The binder covers a patch of β-strands on a putative phosphoesterase from Alphaproteobacteria, together with the adjoining loops and a short stretch of helix. Isoleucine and valine side chains make part of this surface hydrophobic, with glutamates and arginines around them. The binder is a 113-residue nanobody, numbered sequentially along its chain rather than by an antibody convention. Every structure and outcome described here is a computed prediction, and none is a laboratory measurement.

Target sequence: MSAAERDAAGPACRSARIRQYPGMRAAADSTPPPAIPLNGAEILLDPLGALVWPAEHLVAMSDLHLEKGSSFARRGQMLPPYDTEDTLARAEQVIARWRPRIVIALGDSLHDRTGAERLQPSAFARLRTIQASRTFIWIAGNHDPDPAPLLGGEWAREVTIGALTFRHEPSRTAQAGEVAGHLHPSARLVVRGRSIRRKCFATDERRMVLPALGAYAGGLNVRHPALSGLFAGAFQAHMLGAARTYRMEARACLSD

Starting nanobody: EVQLVESGGGVVQPGGSLRLSCVASRIIVSKRTMAWYRQTPGNQRDWLATISTRGNTIYADSVKGRFTVSRDNAKNTVYLQMNSLRPEDTALYYCRDVEGDYWGQGTLVTVSS

The starting design uses both its framework and its CDRs. Framework residue Y37 hydrogen bonds to target E154, W47 lies against target I137 and E154, and D61 and K64 hydrogen bond to the target backbone at R157 and E158. In CDR2, I58 rests among target I102, I137, V159 and I161, while S52 and N56 hydrogen bond to target E56. Target R101 meets the backbone of K31 in CDR1 and the side chain of E99 in CDR3. This design is the first reference. Each variant is built on the current reference, and replaces it if it is predicted to be better.

With E99→N in CDR3, predicted binding suffers badly. E99 lies against target R101, forms a salt bridge with it, and makes a backbone hydrogen bond to target S133. Asparagine is shorter and uncharged, and the variant cannot be placed on the target with any confidence. Loss of the charge pair is a plausible cause. The reference keeps E99.

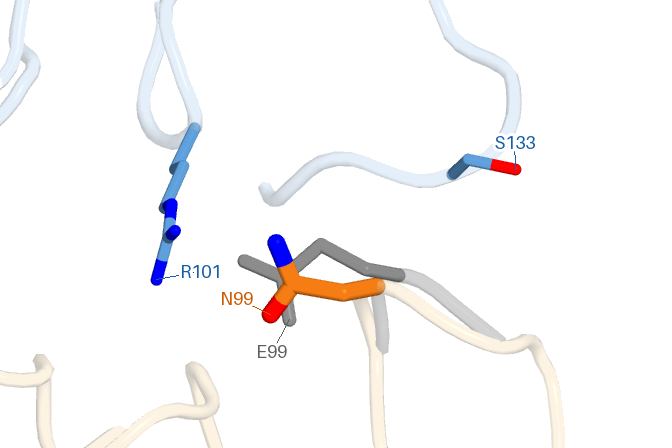
E99→N near target R101 and S133, with the variant laid onto the earlier pose, the old side chain in gray, the new one in orange and target residues in blue. Only one of the repeated predictions is pictured each time, with dashes for its possible hydrogen bonds; the text follows the consensus of the predictions, so the two can differ.

When R32→G, R54→I and E99→D are modeled together, the complex is strongly destabilized. In the reference, R32 in CDR1 only grazes target R101, R54 in CDR2 lies against target A55 and E56, and E99 holds the salt bridge. The variant has no reliable pose, so there are no new contacts to compare. It removes positive charge, loosens the CDR1 backbone and shortens the acid all at once, and the loss cannot be assigned to any one mutation. None is kept.

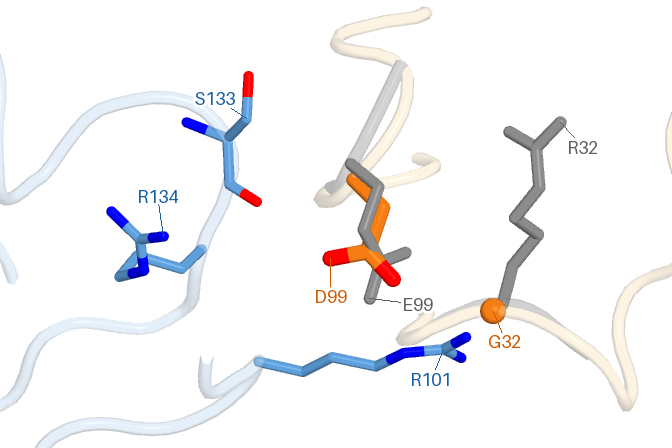
E99→D and R32→G with target R101, S133 and R134, the variant laid onto the earlier pose.

The variant with R54→A, T57→Q and V98→T is estimated to have higher affinity than the reference. Alanine at 54 gives up most of the contact with target A55 and E56. Position 57, also in CDR2, stays at the fringe of target T160 and I161. In CDR3, threonine sits against target R134 as valine did, with a similar shape but a hydroxyl that may suit this polar loop. Elsewhere, binder D61 settles against target A156 and binder T50 draws away from target T135. The gain belongs to the set, and all three mutations enter the reference.

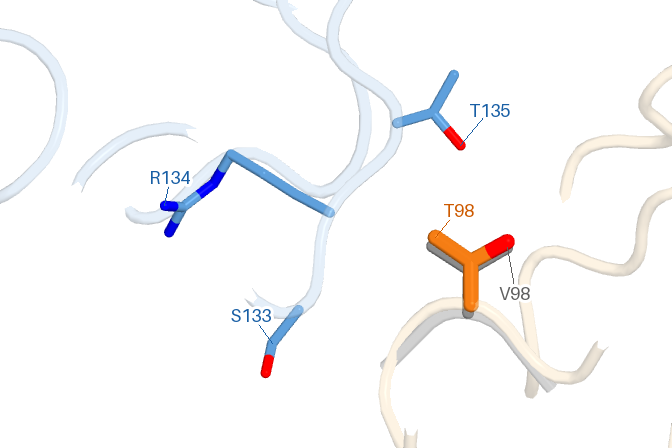
V98→T beside target S133, R134 and T135.

For A54→R, which restores the original residue, predicted binding falls sharply. The arginine again lies against target A55 and E56, which alanine scarcely reaches. This isolates position 54 and shows that, in this background, the small residue is preferred despite making less contact. Arginine forms no salt bridge with E56, so it may pay the cost of confining a long, charged side chain for little return. A54 stays.

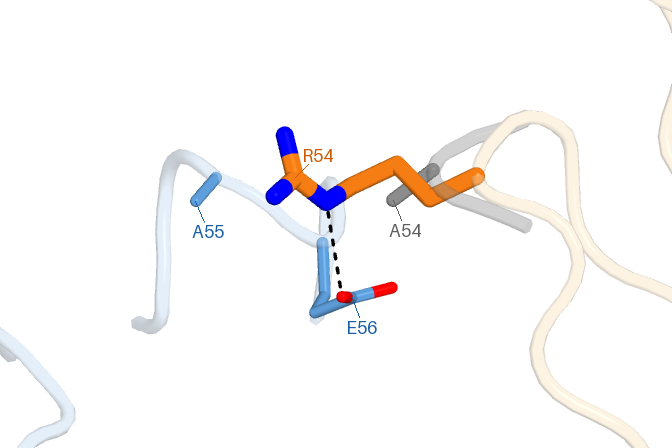
A54→R next to target A55 and E56.

Modeling R96→K at the base of CDR3 gives a less stable complex. R96 makes only marginal contact with target E154, and lysine makes no lasting contact with the target at all. The charge is the same, so the longer reach or broader head of arginine may matter, though such a faint contact explains little. R96 is retained.

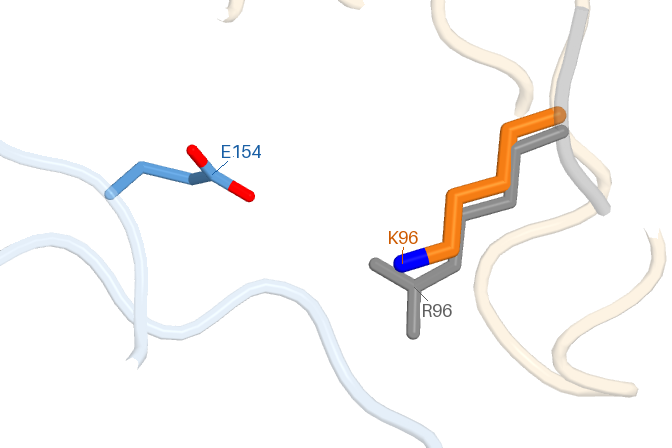
R96→K near target E154.

The estimated affinity of the E99→D variant exceeds that of the reference. Aspartate keeps the salt bridge with target R101 and lies closely against that residue, although the backbone hydrogen bond to target S133 is gone. A shorter, less flexible acid may hold the same charge pair at lower cost. The result also suggests that the earlier loss with R32→G, R54→I and E99→D owes more to the first two, though the background has since changed. D99 joins the reference.

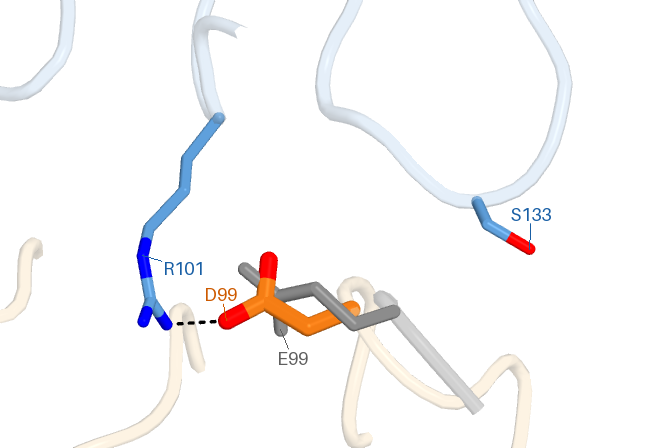
E99→D with target R101 and S133.

With D99→S, binding is predicted to be much weaker. Serine is small and polar, but it cannot replace the salt bridge that aspartate makes with target R101, and the model finds no dependable arrangement for the complex. As with asparagine, the missing negative charge is the likely reason. D99 stays.

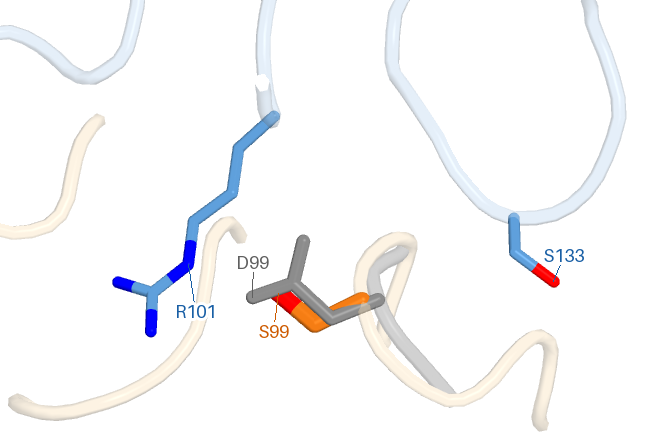
D99→S with target R101 and S133.

When T50→Q is modeled in CDR2, the complex is heavily destabilized. T50 now only brushes target T135, yet with glutamine the binding pose becomes uncertain. The longer side chain may not fit between the partners, or the nanobody's own strand may need a β-branched residue. Light contact evidently does not make a position free to change, and T50 is kept.

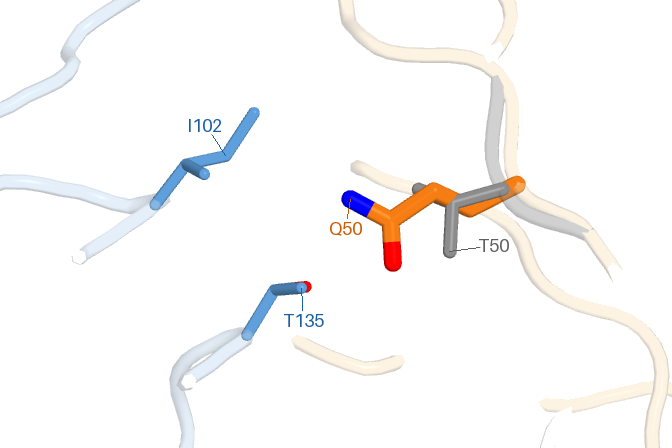
T50→Q near target I102 and T135, with the variant laid onto the earlier pose.

Combining T53→S, N56→D and T98→S gives an estimated affinity far below that of the reference. Beforehand, binder T53 rests against target R101, N56 hydrogen bonds to target E56, and T98 lies along target R134 and T135. The variant binds in a different pose, with S53 just reaching target S133, D56 in a salt bridge with target R101, and S98 hydrogen bonded to target E154. An acid facing target E56 would be repelled in the original pose, which could explain the shift, but that mutation is not tested alone. All three are dropped.

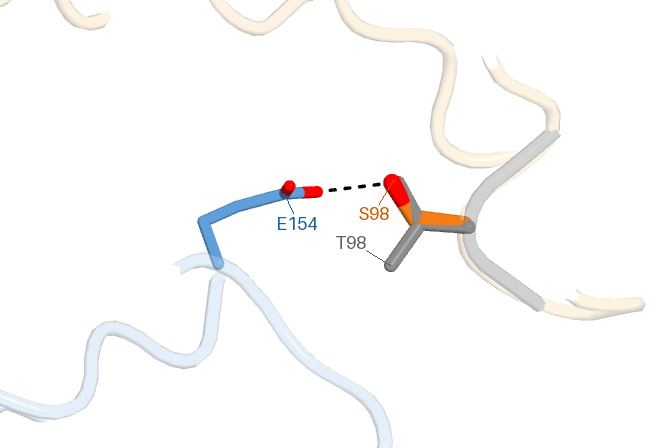
T98→S and target E154, with the old binder laid onto the new pose.

For T33→E, S52→L and D99→V together, predicted binding drops steeply. In the reference, T33 in CDR1 lightly touches target R101 and T135, S52 hydrogen bonds to target E56, and D99 pairs with target R101. Leucine and valine can make neither of those polar bonds, and the nanobody moves to another part of the target. There L52 lies against H184, G219 and L220, while E33 skims G218 and G219 and V99 skims R197 and D256. These new contacts apparently do not repay what is lost, and the reference is unchanged.

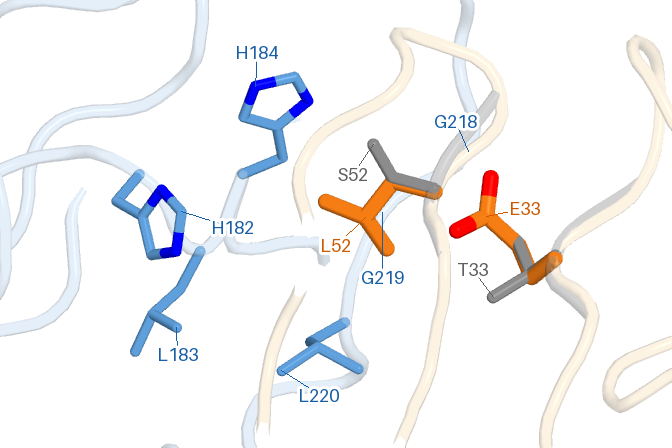
S52→L and T33→E with target H182, L183, H184, G218, G219 and L220, the old binder laid onto the new pose.

Modeled as a set, K31→D, R32→Q and T33→N in CDR1 leave the complex much less stable. The local contacts hardly change. Position 31 keeps its backbone hydrogen bond to target R101, Q32 remains peripheral to R101, and N33 adds a faint touch on target I102 to those on R101 and T135. Binder T53 does lose its contact with R101, which hints at a shift in the neighboring loop, but the contacts do not account for so large a loss. Making this loop more negative beside a target arginine brings no salt bridge, and the original CDR1 stays.

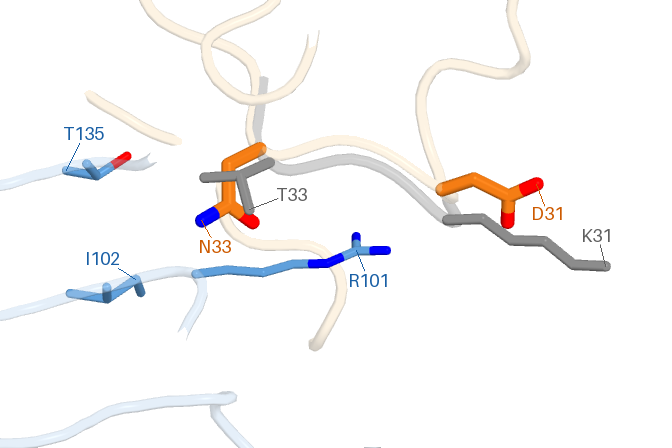
T33→N and K31→D near target R101, I102 and T135.

The variant carrying S52→T, Y59→M and T98→S has a higher estimated affinity than the reference. Threonine at 52 keeps the hydrogen bond to target E56 and, with its extra methyl group, also fits against E56 and I102. Y59 in CDR2 only grazes target V159, and methionine has no persistent target contact. Serine at 98 trades contact with target R134 and T135 for a backbone-to-backbone hydrogen bond with R134, perhaps because the smaller side chain lets the chains approach. The changes at 52 and 98 are both plausible contributors, but neither is isolated. All three are carried forward.

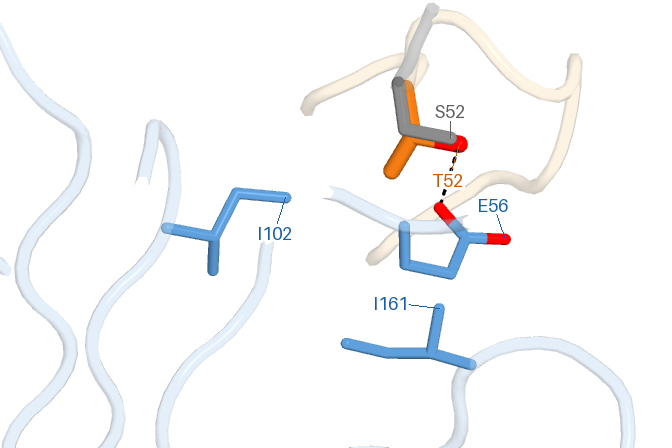
S52→T with target E56, I102 and I161.

With D99→N, predicted binding declines. Asparagine has nearly the shape of aspartate and still hydrogen bonds to target R101, but the salt bridge and the close fit against R101 are lost. This is the cleanest evidence that the charge itself matters here. The reference keeps D99.

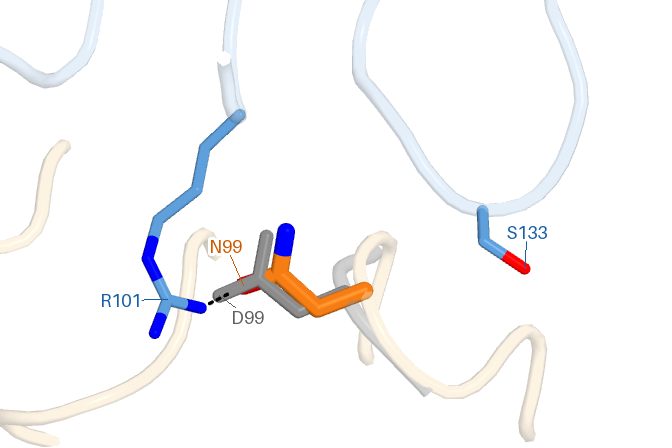
D99→N with target R101 and S133.

When D99→T is modeled, the complex is greatly weakened. Threonine loses the interaction with target R101 and makes only a glancing contact with target S133. Binder T53 also comes away from R101, which suggests that the acid helps hold this arginine where CDR2 can reach it. D99 is retained.

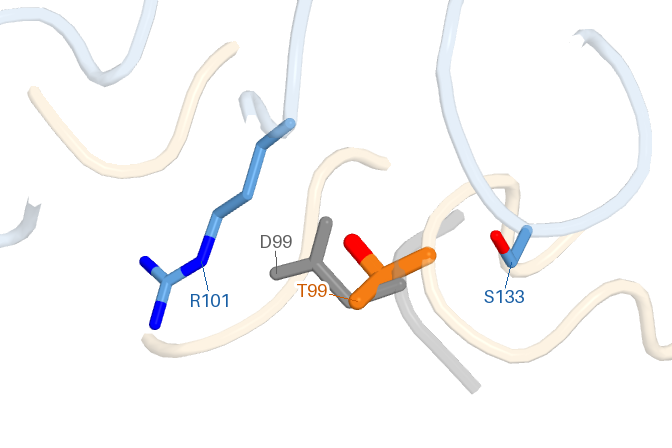
D99→T with target R101 and S133.

The best design overall is the reference reached with S52→T, Y59→M and T98→S. It differs from the start by S52→T, R54→A, T57→Q, Y59→M, V98→S and E99→D. It is predicted to bind far better than the starting design, and its interface is modeled with confidence.

Final nanobody: EVQLVESGGGVVQPGGSLRLSCVASRIIVSKRTMAWYRQTPGNQRDWLATITTAGNQIMADSVKGRFTVSRDNAKNTVYLQMNSLRPEDTALYYCRDSDGDYWGQGTLVTVSS

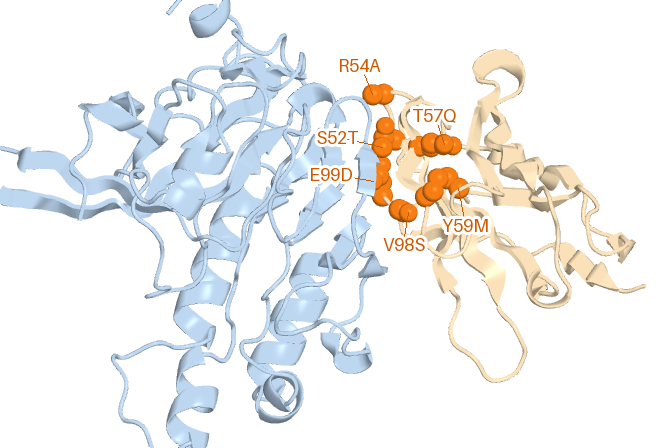
The whole final complex, with the target in pale blue, the binder in pale orange and the side chains that differ from the start as orange spheres.

The predictions favor, most clearly, an acid at binder position 99 to pair with target R101. Aspartate does better than glutamate, and every neutral replacement tried does worse. Binder T53 and the backbone of K31 complete the hold on that arginine. At target E56, the favored design offers neutral hydrogen-bonding side chains, T52 and N56, with a small residue at 54. A small polar residue at 98 accompanies a backbone hydrogen bond to target R134, although the choices at 52 and 98 rest on combined mutations.

The rest of the modeled interface is carried by residues that are never varied here. Hydrophobic I58 sits on target I137, V159 and I161, aromatic Y37 and W47 meet target E154, and D61 engages target A156 and the backbone of R157. The predictions argue against removing the charge at 99, and against arginine at 54, glutamine at 50 or lysine at 96. With less certainty, since they are tested only in combination, they also disfavor an acid at 56, a bulky hydrophobic residue at 52, and rewriting positions 31 to 33 of CDR1.